The target is an arrestin-like N-terminal domain-containing protein from an unclassified Picosynechococcus, a cyanobacterium; the sequence shown may be only one domain of it. The site combines strand residues W41, T43, E44, D50 and L93 with loops holding L13, the run G45 to T48, the run Y80 to L84, Y86, the run G88 to F91, and H122. It is a mixed surface: aromatic and greasy patches lie beside charged residues such as R46 and D81.

Target sequence: MIDLQLEQSQIALSHTLSGEFTWQPDNPDKEPKSAKVSMAWFTEGRGTRDYQTVVSQSIEPERLLKFRQRPFEFQLAVPYDAPLTYNGHMFRLMWEVEVRIVFPGIFRPKEKVTQIIQVVPH

The binder is a 65-residue minibinder. Its helix 1, strands 2 and 3 and nearby loops face the site. Every structure and every outcome here is computed; nothing was measured. Each variant is compared with the parent, the best design so far.

Starting design: MKLIPYTKEFFVPQDPYSLEEVEKMIQPKFAGKYYEYAVQIKPLKNNLLRVKIEVYVYEDEEEDE

What happens when N47, in a binder loop, trades its polar side chain for a greasy one, N47L?

Prediction: the change is tolerated, leaving the variant about level with the parent, which stays. N47 only grazes the target's Y80, whereas L47 packs against it. The extra greasy contact fits an aromatic neighbor, yet it brings no predicted gain.

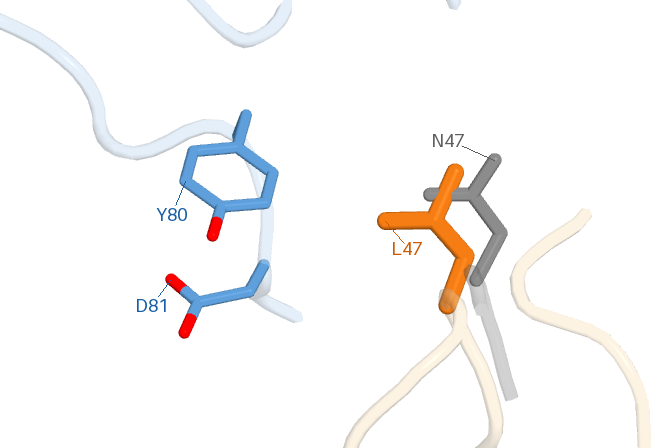
Close-up of N47L near target residues Y80 and D81, with the old side chain gray, the new one orange and the target's residues blue. These views use one predicted model apiece and draw its polar contacts as dashes; only those that persist from model to model count as bonds in the text.

P16 sits in the loop before helix 1. What if this rigid residue becomes a small polar one, P16S?

Prediction: the variant performs about as well as the parent in silico, so the parent is kept. P16 packs on the target's L84 and P121; S16 makes only slight contact with L84, T85 and Y86. Those proline contacts are apparently not essential.

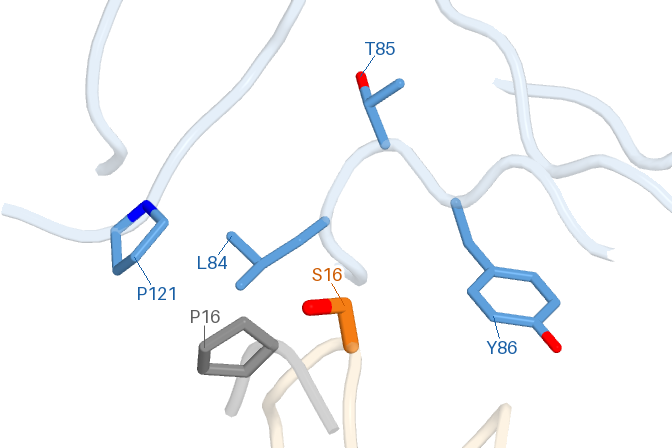
Close-up of P16S near target residues L84, T85, Y86 and P121.

And if the same loop position takes a larger greasy side chain, P16L?

Prediction: this is a far better predicted binder, and it becomes the parent. Oddly, L16 itself has no steady contact with the target. The binder's Q14 instead gains packing on the target's P83 and L84 and a hydrogen bond to the backbone of L84, while V39 loses its contacts with T43. The benefit may therefore be indirect, and since P16S also removes the proline without a gain, losing proline alone doesn't explain it.

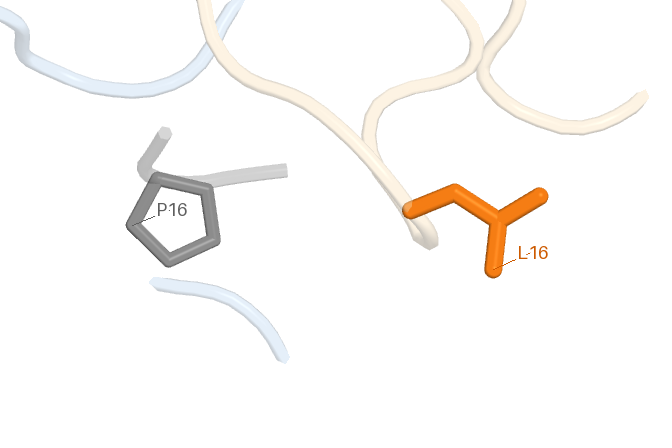
Close-up of P16L, with the old binder laid onto the new pose and no target residue close enough to be drawn.

L49 lies on strand 3. How does the design fare when this greasy residue becomes a charged one, L49E?

Prediction: the change is damaging, making a far poorer predicted binder, and the parent stands. L49 packs on the target's P83; E49 has no steady target contact, and the whole binder is modelled in a different pose. A likely reason is that a negative charge is a poor substitute for a greasy side chain beside proline.

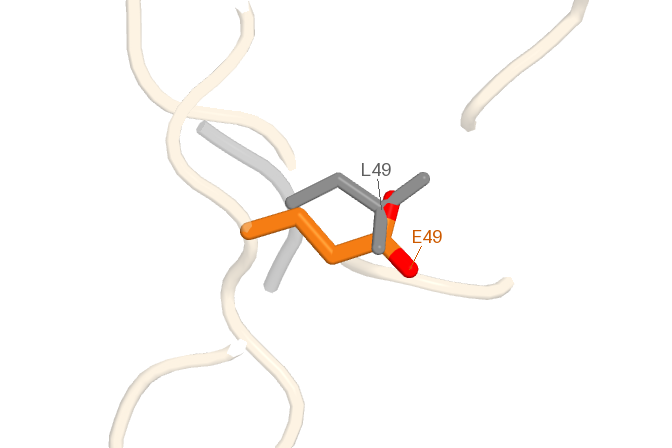
Close-up of L49E, with the old binder laid onto the new pose and no target residue close enough to be drawn.

Can shortening an acidic side chain on strand 2 matter, as in E36D?

Prediction: there is no real difference from the parent, which remains in place. E36 has no steady target contact, while D36 forms a salt bridge with the target's R46. Meanwhile Y35 stops packing on R46, and Y37 loses its packing on G45 and its hydrogen bond to the backbone of R46. The new charge pairing may simply be offset by these losses.

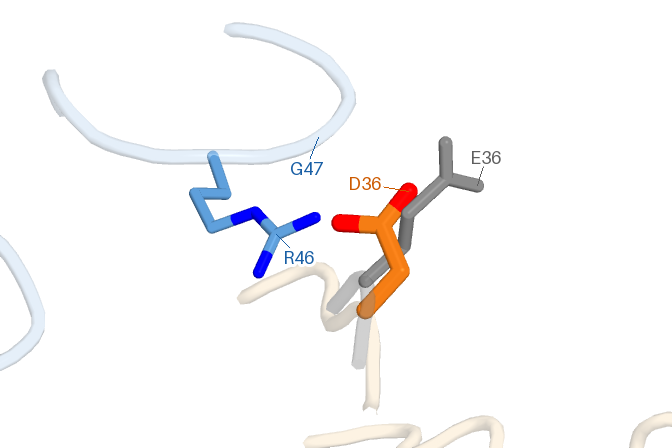
Close-up of E36D near target residues R46 and G47.

K45 is near the end of strand 2. What if its long charged side chain gives way to proline, K45P?

Prediction: the variant is on a par with the parent in silico, and the parent carries on. Both K45 and P45 make only marginal contact with the target's D81, so there is little here for the change to disturb.

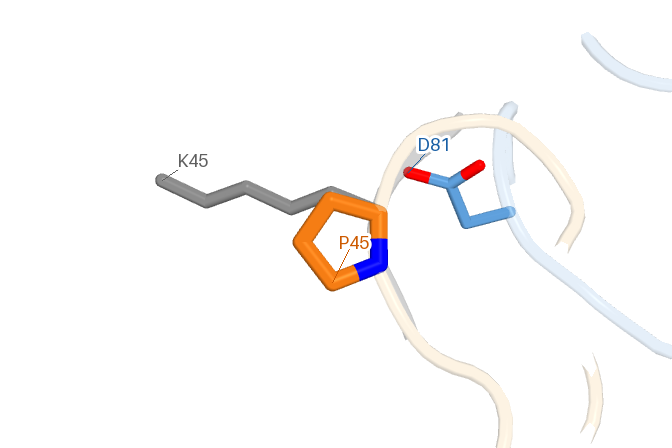
Close-up of K45P near target residue D81.

In the middle of strand 2, what does swapping a greasy residue for a polar one do, V39N?

Prediction: the change is predicted to diminish binding, a plain loss, and the parent is retained. V39 packs on the target's F91. N39 still does, and adds a hydrogen bond to the backbone of M90. Elsewhere L19 loses F91, Y35 loses R46 and Y37 loses G45, though V22, Q27 and Y37 pick up other contacts. Asparagine's polarity probably suits this greasy neighborhood less well, despite the added bond.

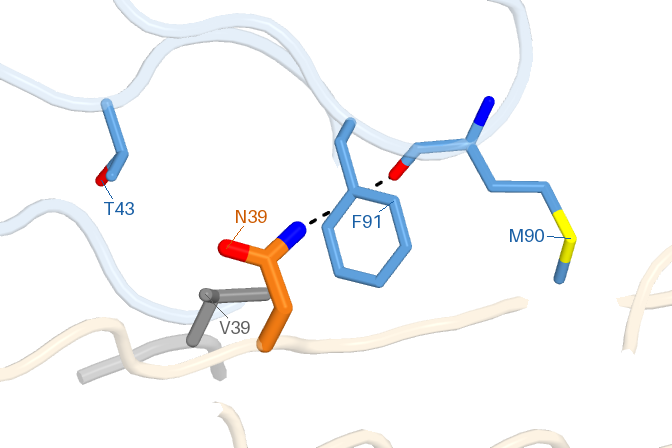
Close-up of V39N near target residues T43, M90 and F91.

Next along strand 2, does replacing greasy L44 with a polar residue, L44Q, change the picture?

Prediction: the variant matches the parent closely, and the parent is unchanged. Before and after, residue 44 makes only a passing contact with the target's D81. A position this peripheral can apparently take either character.

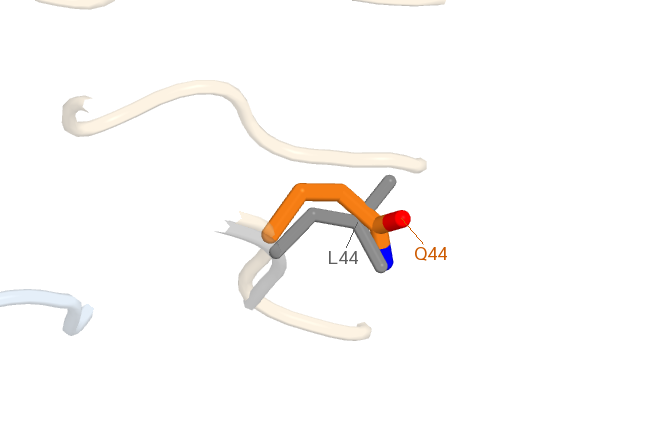
Close-up of L44Q, with no target residue close enough to be drawn.

On helix 1, could a bulkier aromatic side chain replace leucine, L19F?

Prediction: it underperforms the parent by a wide margin in silico, so the parent holds. L19 packs on the target's Y86, F91 and L93. F19 keeps all three and adds P83, so the contact list alone doesn't account for the loss. The larger ring may be too big for the space.

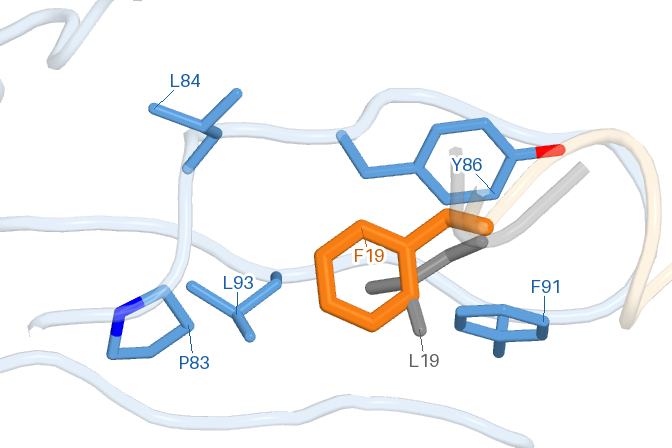
Close-up of L19F near target residues P83, L84, Y86, F91 and L93.

One residue along the helix, what if a negative charge becomes a positive one, E20K?

Prediction: this is a poorer predicted binder, and the parent is not replaced. Both E20 and K20 pack on the target's Y86. The difference shows elsewhere: Q14 loses its contacts with P83 and L84, while L16 gains packing on L84 and P121 and V39 on T43. The swapped charge may be what is unwelcome, but the contacts don't settle it.

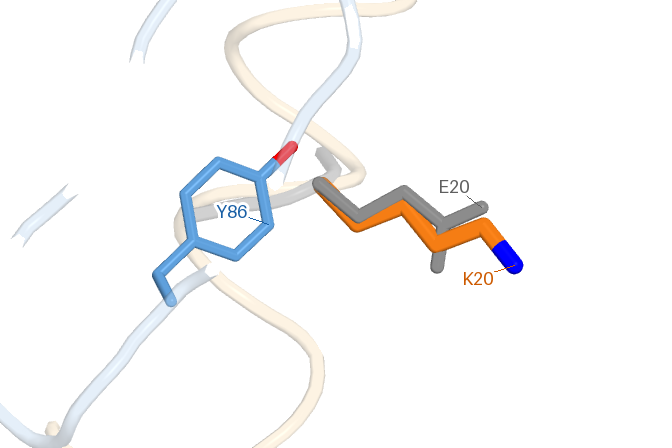
Close-up of E20K near target residue Y86.

Returning to position 19, what if the leucine is trimmed instead, L19V?

Prediction: the change is strongly damaging, and the parent stays. L19 packs on the target's Y86, F91 and L93, but the model of V19 is too uncertain for its contacts to be read. With both a larger and a smaller greasy residue faring far worse, leucine's size seems to matter here.

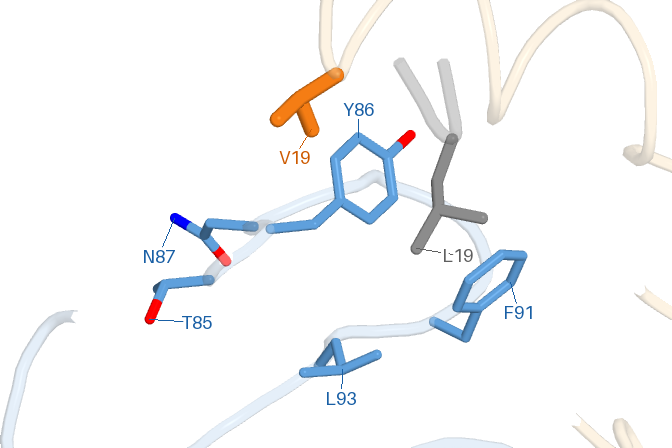
Close-up of L19V, laid onto the parent's pose, near target residues T85, Y86, N87, F91 and L93.

Strand 2 also carries I41. What if it becomes long and positively charged, I41K?

Prediction: a large predicted loss follows, and the parent is kept. I41 packs on the target's W41 and P83, and its backbone hydrogen-bonds to D50. The variant has no trustworthy modelled pose, so its own contacts remain unknown. Putting a charge where a greasy side chain meets tryptophan and proline is a likely cause.

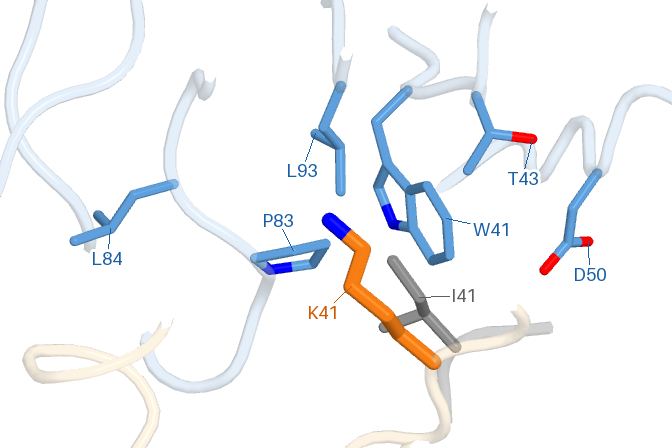
Close-up of I41K, laid onto the parent's pose, near target residues W41, T43, D50, P83, L84 and L93.

Does K45 respond differently to a small polar replacement, K45T?

Prediction: it is tolerated, with no meaningful change from the parent, which stands. T45 grazes the target's D81 just as K45 does. Losing the lysine's positive charge near an aspartate costs nothing noticeable, presumably because the contact is so slight.

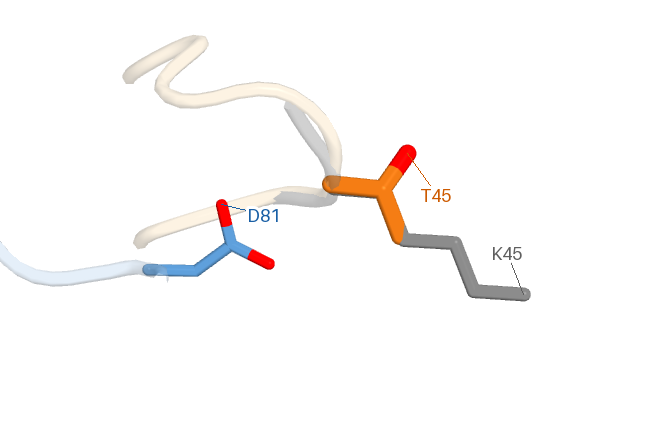
Close-up of K45T near target residue D81.

And a large aromatic one at that position, K45Y?

Prediction: the variant ranks alongside the parent, so the parent continues. Y45 again makes only faint contact with the target's D81. Elsewhere V39 gains packing on T43 and Y35 loses packing on R46. Size does not seem to help a side chain that remains at the margin.

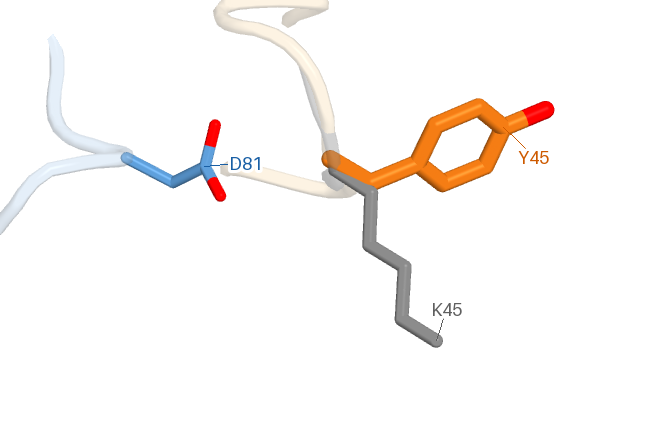
Close-up of K45Y near target residue D81.

Back in the loop, what about a flexible greasy side chain at position 47, N47M?

Prediction: the outcome is neutral, and the parent remains. The backbone of N47 hydrogen-bonds to the target's D81, and M47 keeps that bond while packing on L13 and Y80. V39 also gains packing on T43. As with N47L, added greasy contact produces no predicted gain.

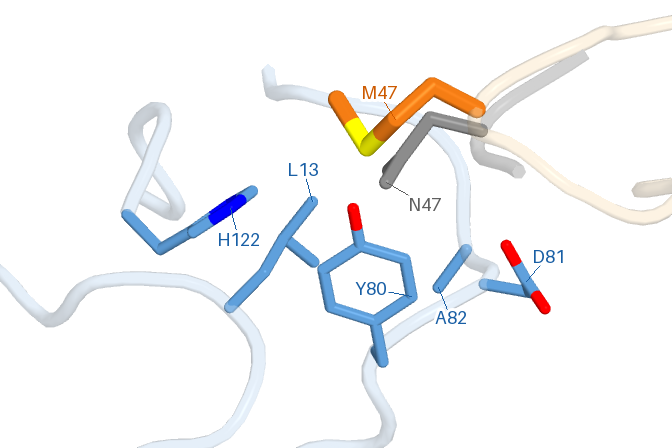
Close-up of N47M near target residues L13, Y80, D81, A82 and H122.

If E20 loses its charge and most of its side chain, E20A, what then?

Prediction: the variant is as good as the parent, no more and no less, and the parent stays. A20 still packs on the target's Y86, as E20 does. The negative charge therefore seems dispensable, which leaves lysine's positive charge or length as possible reasons for the poorer E20K.

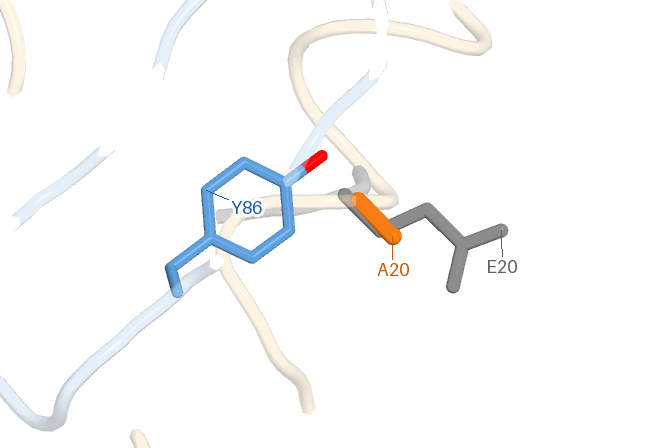
Close-up of E20A near target residue Y86.

Farther along helix 1, does a slightly smaller greasy residue suffice, I26V?

Prediction: it does, with the variant and the parent about equal and the parent unchanged. I26 and V26 both pack on the target's M90; only Y37's packing on G45 is lost. The two side chains are similar enough that the difference likely matters little.

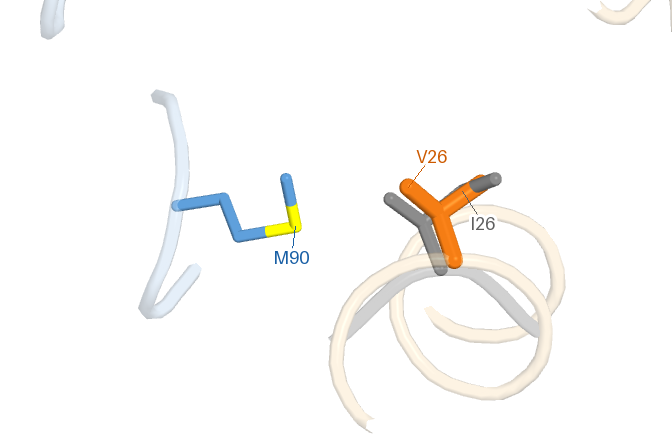
Close-up of I26V near target residue M90.

Finally, on strand 2, what if a large aromatic residue becomes an acidic one, Y37E?

Prediction: the change is highly advantageous, giving a far better predicted binder that becomes the new parent. Y37 packs on the target's G45, R46, M90 and F91 and hydrogen-bonds to the backbone of R46, M90 and F91. E37 gives up M90 and F91, keeps G45, and hydrogen-bonds to the backbone of R46 and G47, with a backbone-to-backbone bond to T48. K33, E36 and V39 gain contacts too, while E23 loses F91. A polar, negatively charged side chain may simply suit this polar loop beside R46.

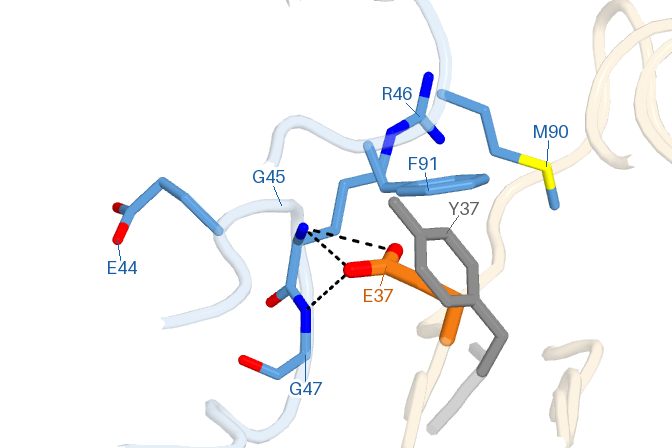
Close-up of Y37E near target residues E44, G45, R46, G47, M90 and F91.

The overall best is this last variant, which carries P16L + Y37E and is predicted to be far better than the starting design.

Final design: MKLIPYTKEFFVPQDLYSLEEVEKMIQPKFAGKYYEEAVQIKPLKNNLLRVKIEVYVYEDEEEDE

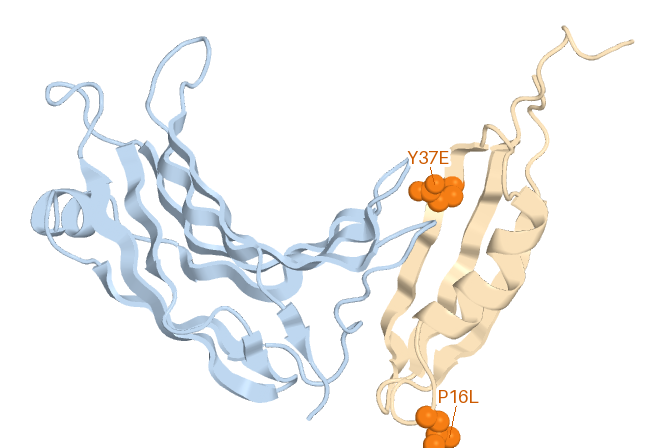
The whole final complex, with the target pale blue, the binder pale orange and the side chains that differ from the start shown as orange spheres.

What does this target want from a binder? The predictions favor a greasy core. On helix 1, leucine at position 19 meets the target's Y86, F91 and L93, and both a larger and a smaller residue are heavily penalized. On strands 2 and 3, I41 and L49 meet W41 and P83, and the one charged replacement tried at each is strongly disfavored. V39, beside T43 and F91, is better greasy than as asparagine, while position 26 accepts isoleucine or valine against M90.

Around the target's G45 to T48 loop, the predictions favor glutamate at position 37, which reaches the loop's backbone. Acidity alone is not a recipe, since E36D gains a salt bridge with R46 and no advantage. Near P83 and L84, Q14 is worth protecting: its contacts grow with the favorable P16L and shrink with the unfavorable E20K, though neither case proves cause. At position 16, leucine is favored over proline or serine for reasons the contacts only partly show.

Position 20 accepts glutamate or alanine but not lysine. Positions 44, 45 and 47 tolerate every change tried, so they are poor places to expect large gains. Above all, the predictions advise against putting charge into the greasy core, and against judging a change by how many contacts it adds.